Q: The target is integration host factor subunit alpha from Desulfogranum japonicum.

Target sequence: MKLTKAIIANEIRKANNKVSTKEASKYVETFLAIVKQDIVAGNDLLISGFGKFVVRDKRQRRGRNPQTGDALLLDPRRVVTFHSSVKLREKVNGDVVD

Starting binder: EVTLTFDLDGGDEIDLDKIENAFEEAREKKEDLKVKITFSSVDDLEDGVLAIFAAYLQEVREAEEEEGSPEMKEAGKDFVEALIEWAEKKLEQ

Co-folded model of the target and the binder:
């Protein structure tokens, strides 16, 4: 892991100084677990006040085993698209338009 | 709309600075941000999501410090609180 987990944990502690370093790390790991579960299930991930992660599976691709010639299905590539809006970042949670 | 794309299968690496700059550009232009990440493993997805969160928080912190904006300070707190609330709600399910 690069610095990304540490950055998020630090910001959690700065926003809520009652949260210990261990608790902040646990929130980060909880985010990861939830993201993994929802994305594997094919669910979109809406975080109110921030944005939405939309998961789109690319079509399965057909291939061949070059040694046997047998047909095989290649793992689909997935695309996650994060959508954010400046209004969502500047407004109270739940409001999209003034 | 500000758009940023990473193709992790194509050899791209997630660039935290590029995402942070994209958040800054979107905020300054008052435009939506779209970050598209192509991947084939869940571990790569996790890295991408973490980078988006971290880049946003870094952009908000830098804007708060440079502009002295109480709005940006509250935006960072709102985001962290929304993440915590979202995680706690999901754990109850």
């Amino acid at each position: 892991m690069k610095l990304t987990k540490a950055i998020i944990a630090n910001e959690i502690r700065k926003a809520n100084n009652k949260v210990s370093t261990k608790e902040a790390s646990k929130y980060v790991e909880t985010f990861l677990a939830i993201v993994k579960q929802d994305i594997v299930a094919g669910n979109d991930l809406l975080i109110s006040g921030f944005g939405k992660f939309v998961v789109r599976d690319k079509r399965q691709r057909r291939g061949r085993n070059p040694q046997t010639g047998d047909a095989l299905l290649l793992d689909p590539r997935r695309v996650v698209t994060f959508h954010s809006s400046v209004k969502l970042r500047e407004k109270v949670n739940g409001d999209v338009v003034d | 709309e500000v758009t940023l794309t990473f193709d992790l299968d194509g050899g791209d690496e997630i660039d935290l600075d590029k995402i942070e700059n994209a958040f800054e550009e979107a905020r300054e232009k008052k435009e939506d941000l779209k970050v598209k990440i192509t991947f084939s493993s869940v571990d790569d997805l996790e890295d991408g999501v973490l980078a988006i969160f971290a880049a946003y928080l870094q952009e908000v912190r830098e804007a708060e410090e440079e502009e002295g904006s109480p709005e940006m300070k509250e935006a960072g707190k709102d985001f962290v609180e929304a993440l915590i609330e979202w995680a706690e709600k999901k754990l109850e399910q």

All structures and effects on binding here are a model's predictions, not measurements.

The first mutant combines F23H, K77R, F79L and V80F. Binder Phe23 and Phe79 touch target Phe50, while binder Lys77 and Val80 meet target Ala15. Would it bind less well than the starting design, our reference?

A: Yes, far less well, by prediction. No reliable pose emerges, so no single change can be blamed.

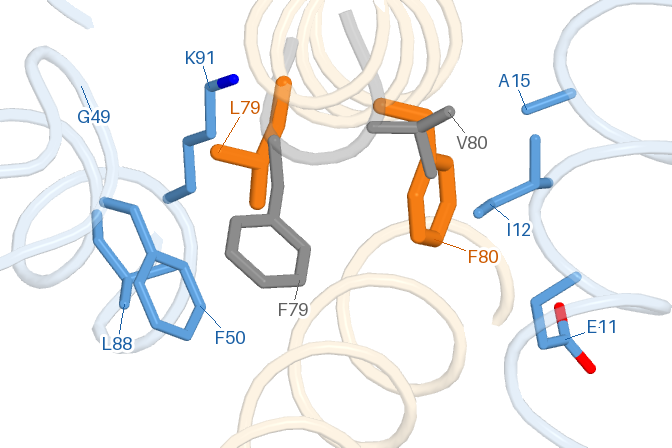
V80F and F79L near target Ile12, Ala15 and Phe50, with old side chains gray, new ones orange and target residues blue. Only one of the repeated predictions is pictured each time, with dashes for its possible hydrogen bonds; the discussion ignores those that don't recur across predictions.

Q: Binder Ala87, in helix 3, touches target Phe31. Does A87L raise, lower or preserve predicted binding?

A: It preserves it. Leucine adds target Tyr27 and Thr30, but contacts lost elsewhere may offset that. The reference stays.

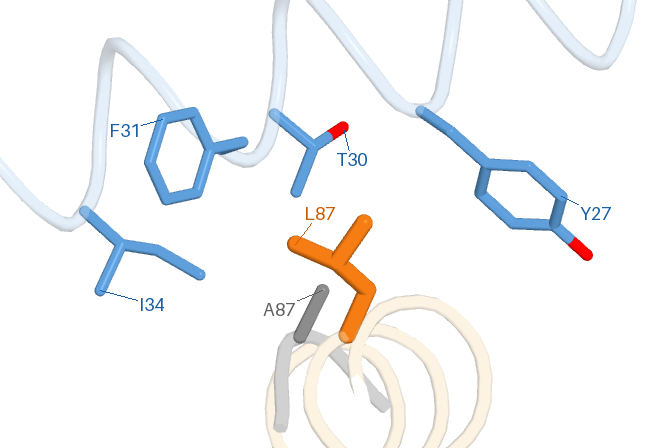
A87L beside target Tyr27, Thr30 and Phe31.

Q: Take V35A, A51G, L83I and E88K. Binder Val35 rests on target Phe82, Leu83 on target Phe31 and Ile47, and Glu88 hydrogen-bonds to target Tyr27. Better, worse or the same?

A: Worse, as modelled. Ala35 keeps its backbone hydrogen bond but loses its packing, Ile83 leaves target Ile47, and Lys88 loses the hydrogen bond. Any of these could contribute.

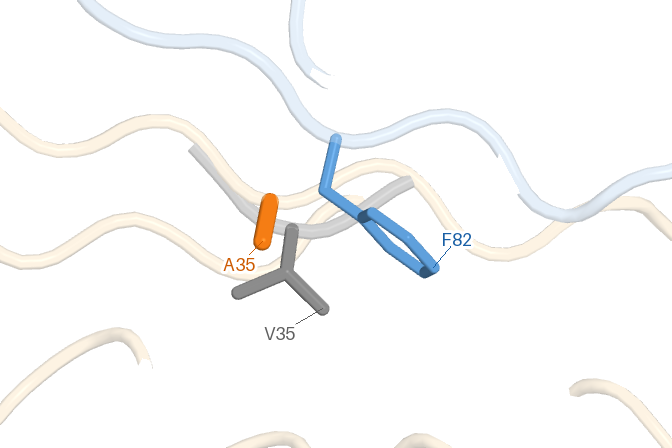
V35A beside target Phe82.

Q: Binder Val49, in helix 2, contacts target Val35 and Phe53. Would V49A weaken binding?

A: Yes, that is the prediction. Alanine no longer reaches target Val35, probably leaving a hydrophobic pocket underfilled.

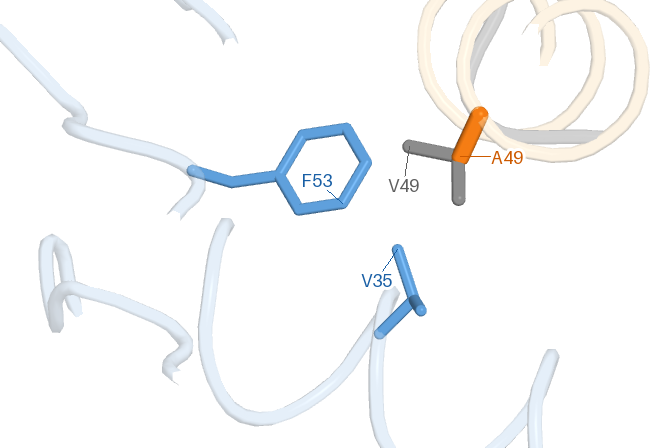
V49A beside target Val35 and Phe53.

Q: Binder Leu57, in helix 2, lies against target Ile8 and Glu11. What does L57E do?

A: It lowers predicted binding. Glutamate gives up target Ile8 and puts a negative charge beside Glu11, so lost packing and repulsion are the likely costs.

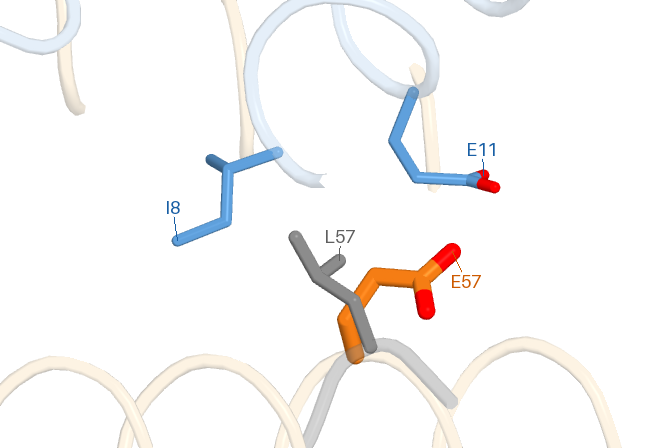
L57E beside target Ile8 and Glu11.

Q: How do L50I, Y56I, R61Y and G76A compare with the reference? Binder Leu50 touches target Lys5 and Leu32, Tyr56 touches target Phe50, and Arg61 forms a salt bridge with target Glu11.

A: They are predicted to be worse. Ile50 adds target Thr4 and Ile8, but Ile56 leaves target Phe50 and Tyr61 cannot form the salt bridge, losses that may outweigh the gain.

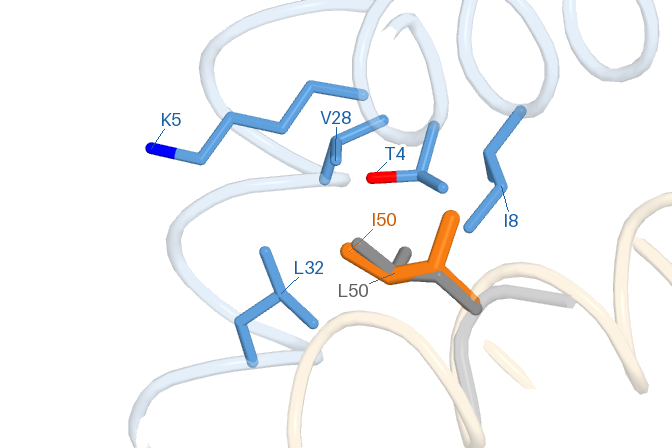
L50I among target Thr4, Lys5, Ile8 and Leu32.

Q: Would V49L, replacing the valine against target Val35 and Phe53, bind less well?

A: No, it is predicted to bind better and becomes the reference. Leucine keeps both contacts and adds target Leu32 and Ile39. With alanine worse than valine, this pocket seems to reward fuller hydrophobic packing.

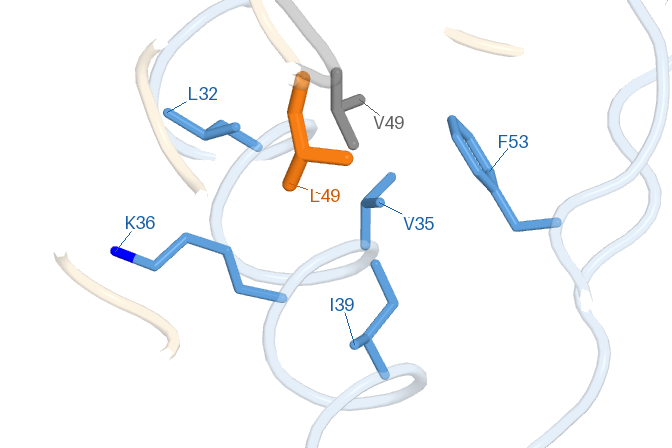
V49L among target Leu32, Val35, Ile39 and Phe53.

Q: Binder Arg27, in helix 1, has no consistent target contact. Does R27K raise, lower or preserve binding?

A: It lowers it in the model. Lysine only grazes target Val92, and some packing fades elsewhere, but the contacts offer no clear explanation.

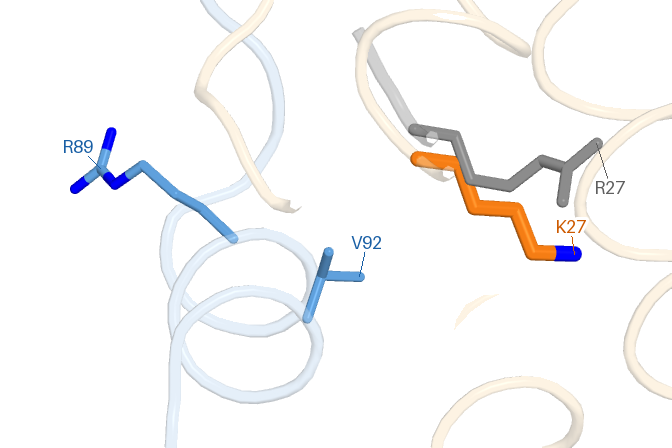
R27K near target Arg89 and Val92.

Q: Consider F23M, L33P, F39W and I84R. In binder strand 2, Leu33 hydrogen-bonds to target Ser84, and Phe39 sits against target Ile39, Arg78 and Val80. Binder Ile84 meets target Ile12 and Tyr27. Better, worse or the same?

A: Far worse by prediction, with a shifted pose. Tryptophan keeps the old contacts, but Arg84 loses target Ile12. Proline, lacking an amide hydrogen, loses the bonds to target Ser84 and may disrupt strand pairing.

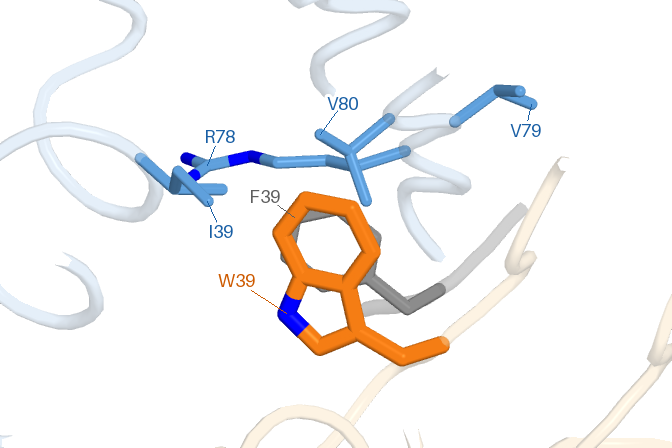
F39W beside target Ile39, Arg78 and Val80.

Q: Would F39M alone, replacing that same ring, weaken binding?

A: Yes, the predicted loss is large. The backbone bond to target Arg78 survives, but methionine packs against only Val80. A broad ring seems needed to span target Ile39 and Arg78 too.

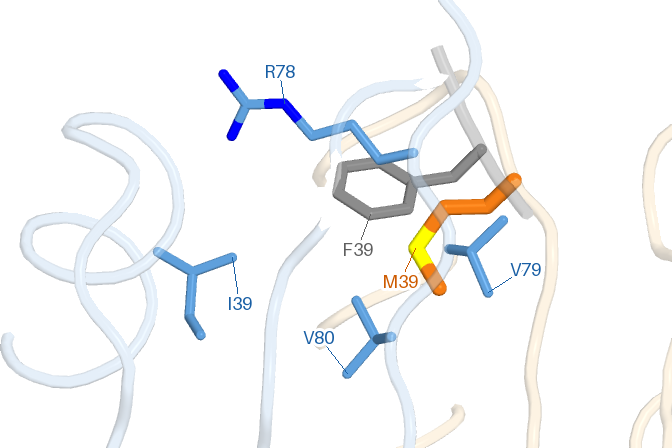
F39M beside target Ile39, Arg78 and Val80.

Q: What about K36R, L57Y, E88G and L91M? In the same order, the old residues touch target Val79 and Thr81; Ile8 and Glu11; Tyr27; and Lys26, Tyr27 and Thr30.

A: Predicted binding falls sharply. Tyr57 hydrogen-bonds to target Glu11, but contacts with target Thr81, Ile8 and Thr30 go, as does the hydrogen bond to Tyr27. The losses probably add up.

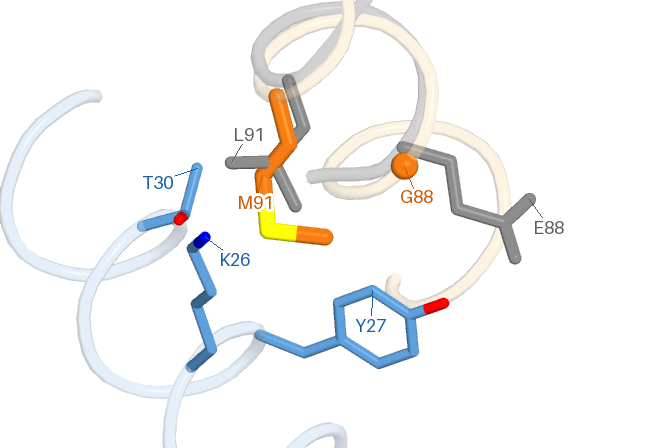
L91M and E88G beside target Lys26, Tyr27 and Thr30.

Q: How does L16N, K34T, I37K and A87V fare? The old residues meet, respectively, target Thr4; Thr81 and His83; the Val80 backbone; and Tyr27 and Thr30.

A: Far worse in the prediction. The model finds no dependable pose, leaving the cause open.

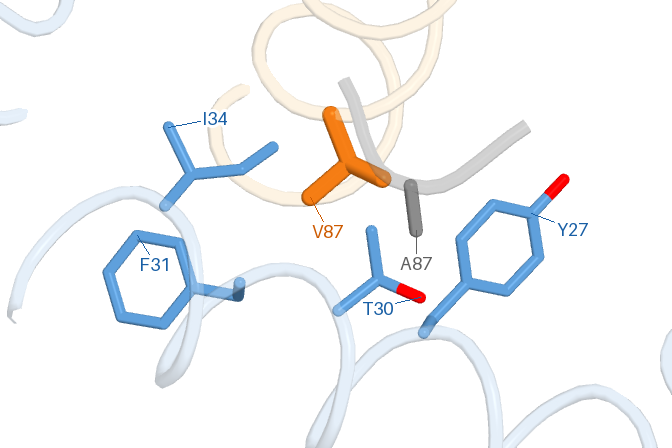
A87V near target Tyr27, Thr30 and Phe31.

Q: Would D7M, I37F, F53Y and E71F bind less well? Binder Asp7 pairs with target Arg77, and binder Phe53 nestles among target Ile8, Phe31, Val35, Ile47, Phe50 and Phe53.

A: Yes, much less well by prediction, and the pose is again uncertain. A hydroxyl may suit that oily pocket poorly, but F53Y is not tested alone.

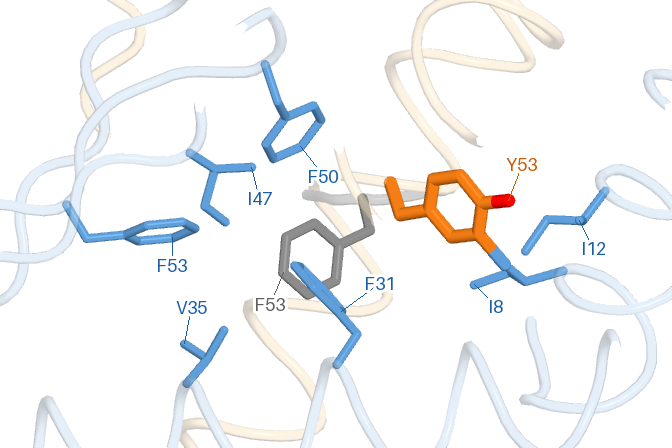
F53Y among target Ile8, Phe31, Val35, Ile47, Phe50 and Phe53.

Q: Take D7F, Y56I, F79L and L83H. Binder Tyr56 hydrogen-bonds to target Gly49, Phe79 covers target Phe31, Ile47 and Phe50, and Leu83 meets target Ile12, Tyr27 and Phe31. Is binding raised, lowered or preserved?

A: Greatly lowered, as computed. Leu79 loses its packing, His83 shifts to target Ile47 and Phe50, and the Gly49 bond and Arg77 salt bridge vanish. Helix 3 probably fits the hydrophobic face less well.

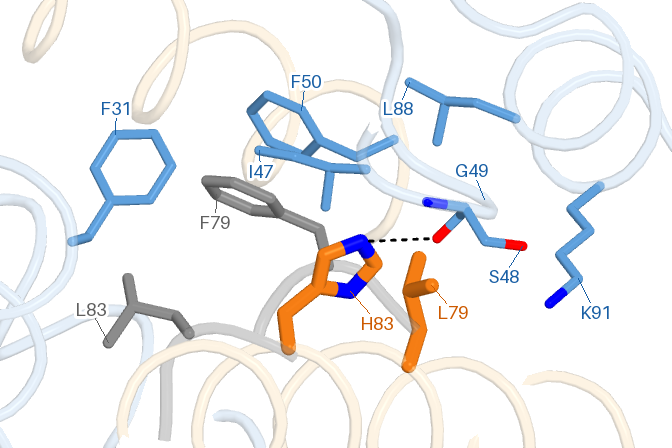
L83H and F79L near target Phe31, Ile47 and Phe50.

Q: Is D7E, A26V, K34E and I84Y better, worse or the same? Binder Asp7 pairs with target Arg77, Lys34 touches target Thr81 and His83, and Ile84 touches target Ile12 and Tyr27.

A: Worse, the model predicts. Glu34 and Tyr84 keep those partners, while Glu7 loses the salt bridge, one possible cause.

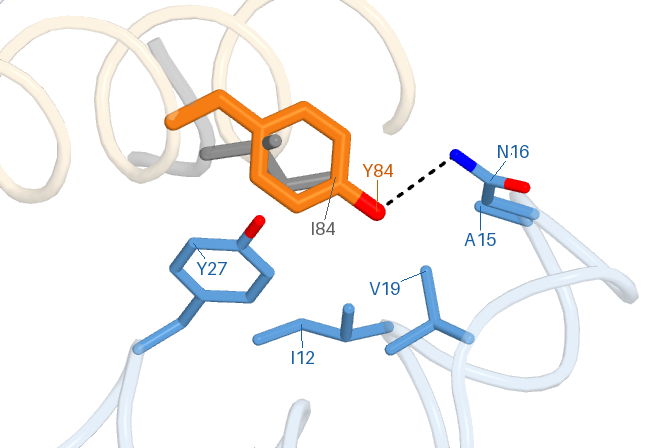
I84Y near target Ile12 and Tyr27.

Q: Would D32S, E71L, L83Q and A87L weaken binding? Binder Leu83 and Ala87 together cover target Ile12, Tyr27, Thr30 and Phe31.

A: Yes, by prediction. Leu87 adds target Phe31 and Ile34, while Gln83 trades its packing for a hydrogen bond to target Ser48. A87L alone is neutral in the starting design, so suspicion falls more on the polar glutamine.

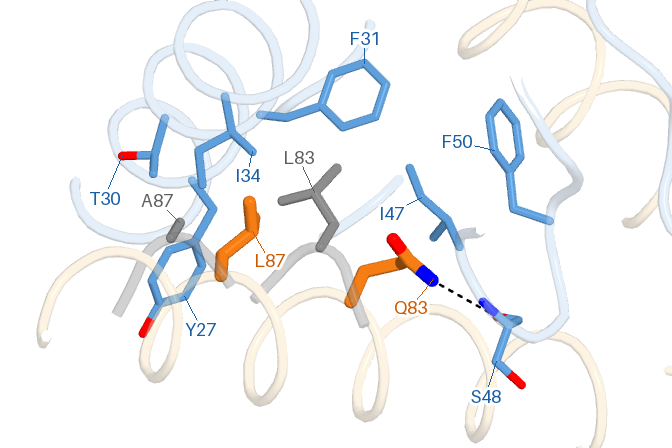
A87L and L83Q near target Tyr27, Phe31, Ile34 and Ser48.

Q: What do T38S, S40Q, I52L and W86E do? Binder Thr38 touches target Arg77 and Val79, Ile52 touches target Phe50 and Phe82, and Trp86 covers target Phe31, Ile34, Leu45 and Ile47.

A: They raise predicted binding, and all four enter the reference. Leu52 trades target Phe50 for Phe53, Ser38 and Gln40 make only glancing contact, and Glu86 keeps just target Phe31. The contacts do not readily explain the gain.

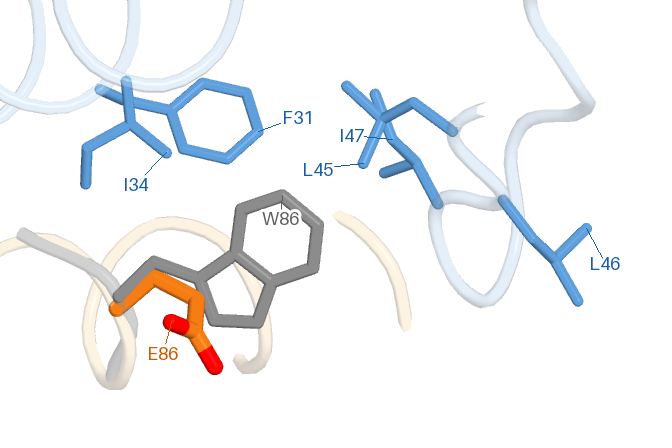
W86E near target Phe31, Ile34, Leu45 and Ile47.

Q: How does E28K, V42E, V80I and L83I compare? Binder Val42 touches target Lys36 and Val40, Val80 touches target Glu11 and Ile12, and Leu83 touches target Ile12, Tyr27 and Phe31.

A: It is predicted to be better, and all four are kept. Glu42 adds a salt bridge to target Lys36 and Ile80 reaches target Ala15, both plausible gains. Lys28 makes no stable contact, and Ile83 loses target Ile12. No change earns sole credit.

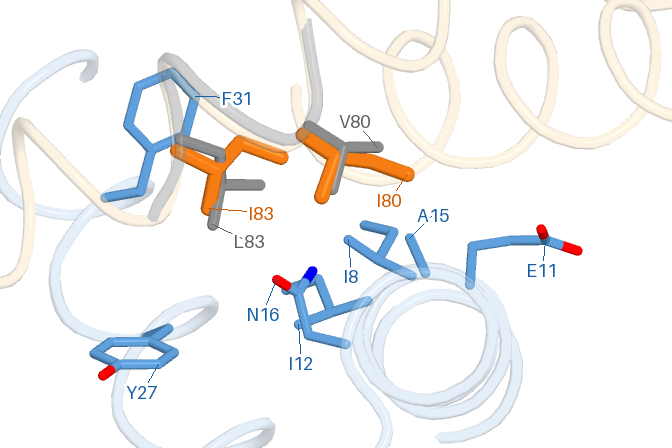
L83I and V80I near target Ile12, Ala15, Tyr27 and Phe31.

Q: Which design is best overall?

A: This last mutant, predicted to bind far better than the start: EVTLTFDLDGGDEIDLDKIENAFEEARKKKEDLKVKISFQSEDDLEDGLLALFAAYLQEVREAEEEEGSPEMKEAGKDFIEAIIEEAEKKLEQ

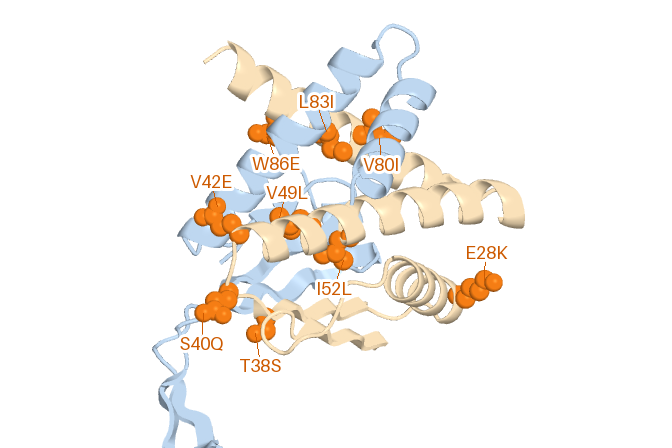
The final complex, with the target pale blue, the binder pale orange and changed side chains as orange spheres.

Q: What does this target want from a binder?

A: The predictions favor hydrophobic helix faces alongside a paired strand. Binder residues 33, 35, 37 and 39 make backbone hydrogen bonds to target Ser84, Phe82, Val80 and Arg78. The clearest side-chain preferences are in the binder's Phe39, whose ring spans target Ile39 and Arg78, Leu49, which fills the pocket by target Val35 and Phe53, and Leu57, against target Ile8.

With less direct evidence, they favor binder aromatics at 53, 56 and 79 around target Phe50, and aliphatic residues at 80, 83 and 84 over target Ile12, Tyr27 and Phe31. At the rim, binder Glu42 and Glu46 complement target Lys36, and binder Arg61 complements target Glu11.

They argue against shrinking binder positions 39 or 49, placing an acid beside target Glu11 and, more tentatively, putting proline in the paired strand or polar residues at binder position 83.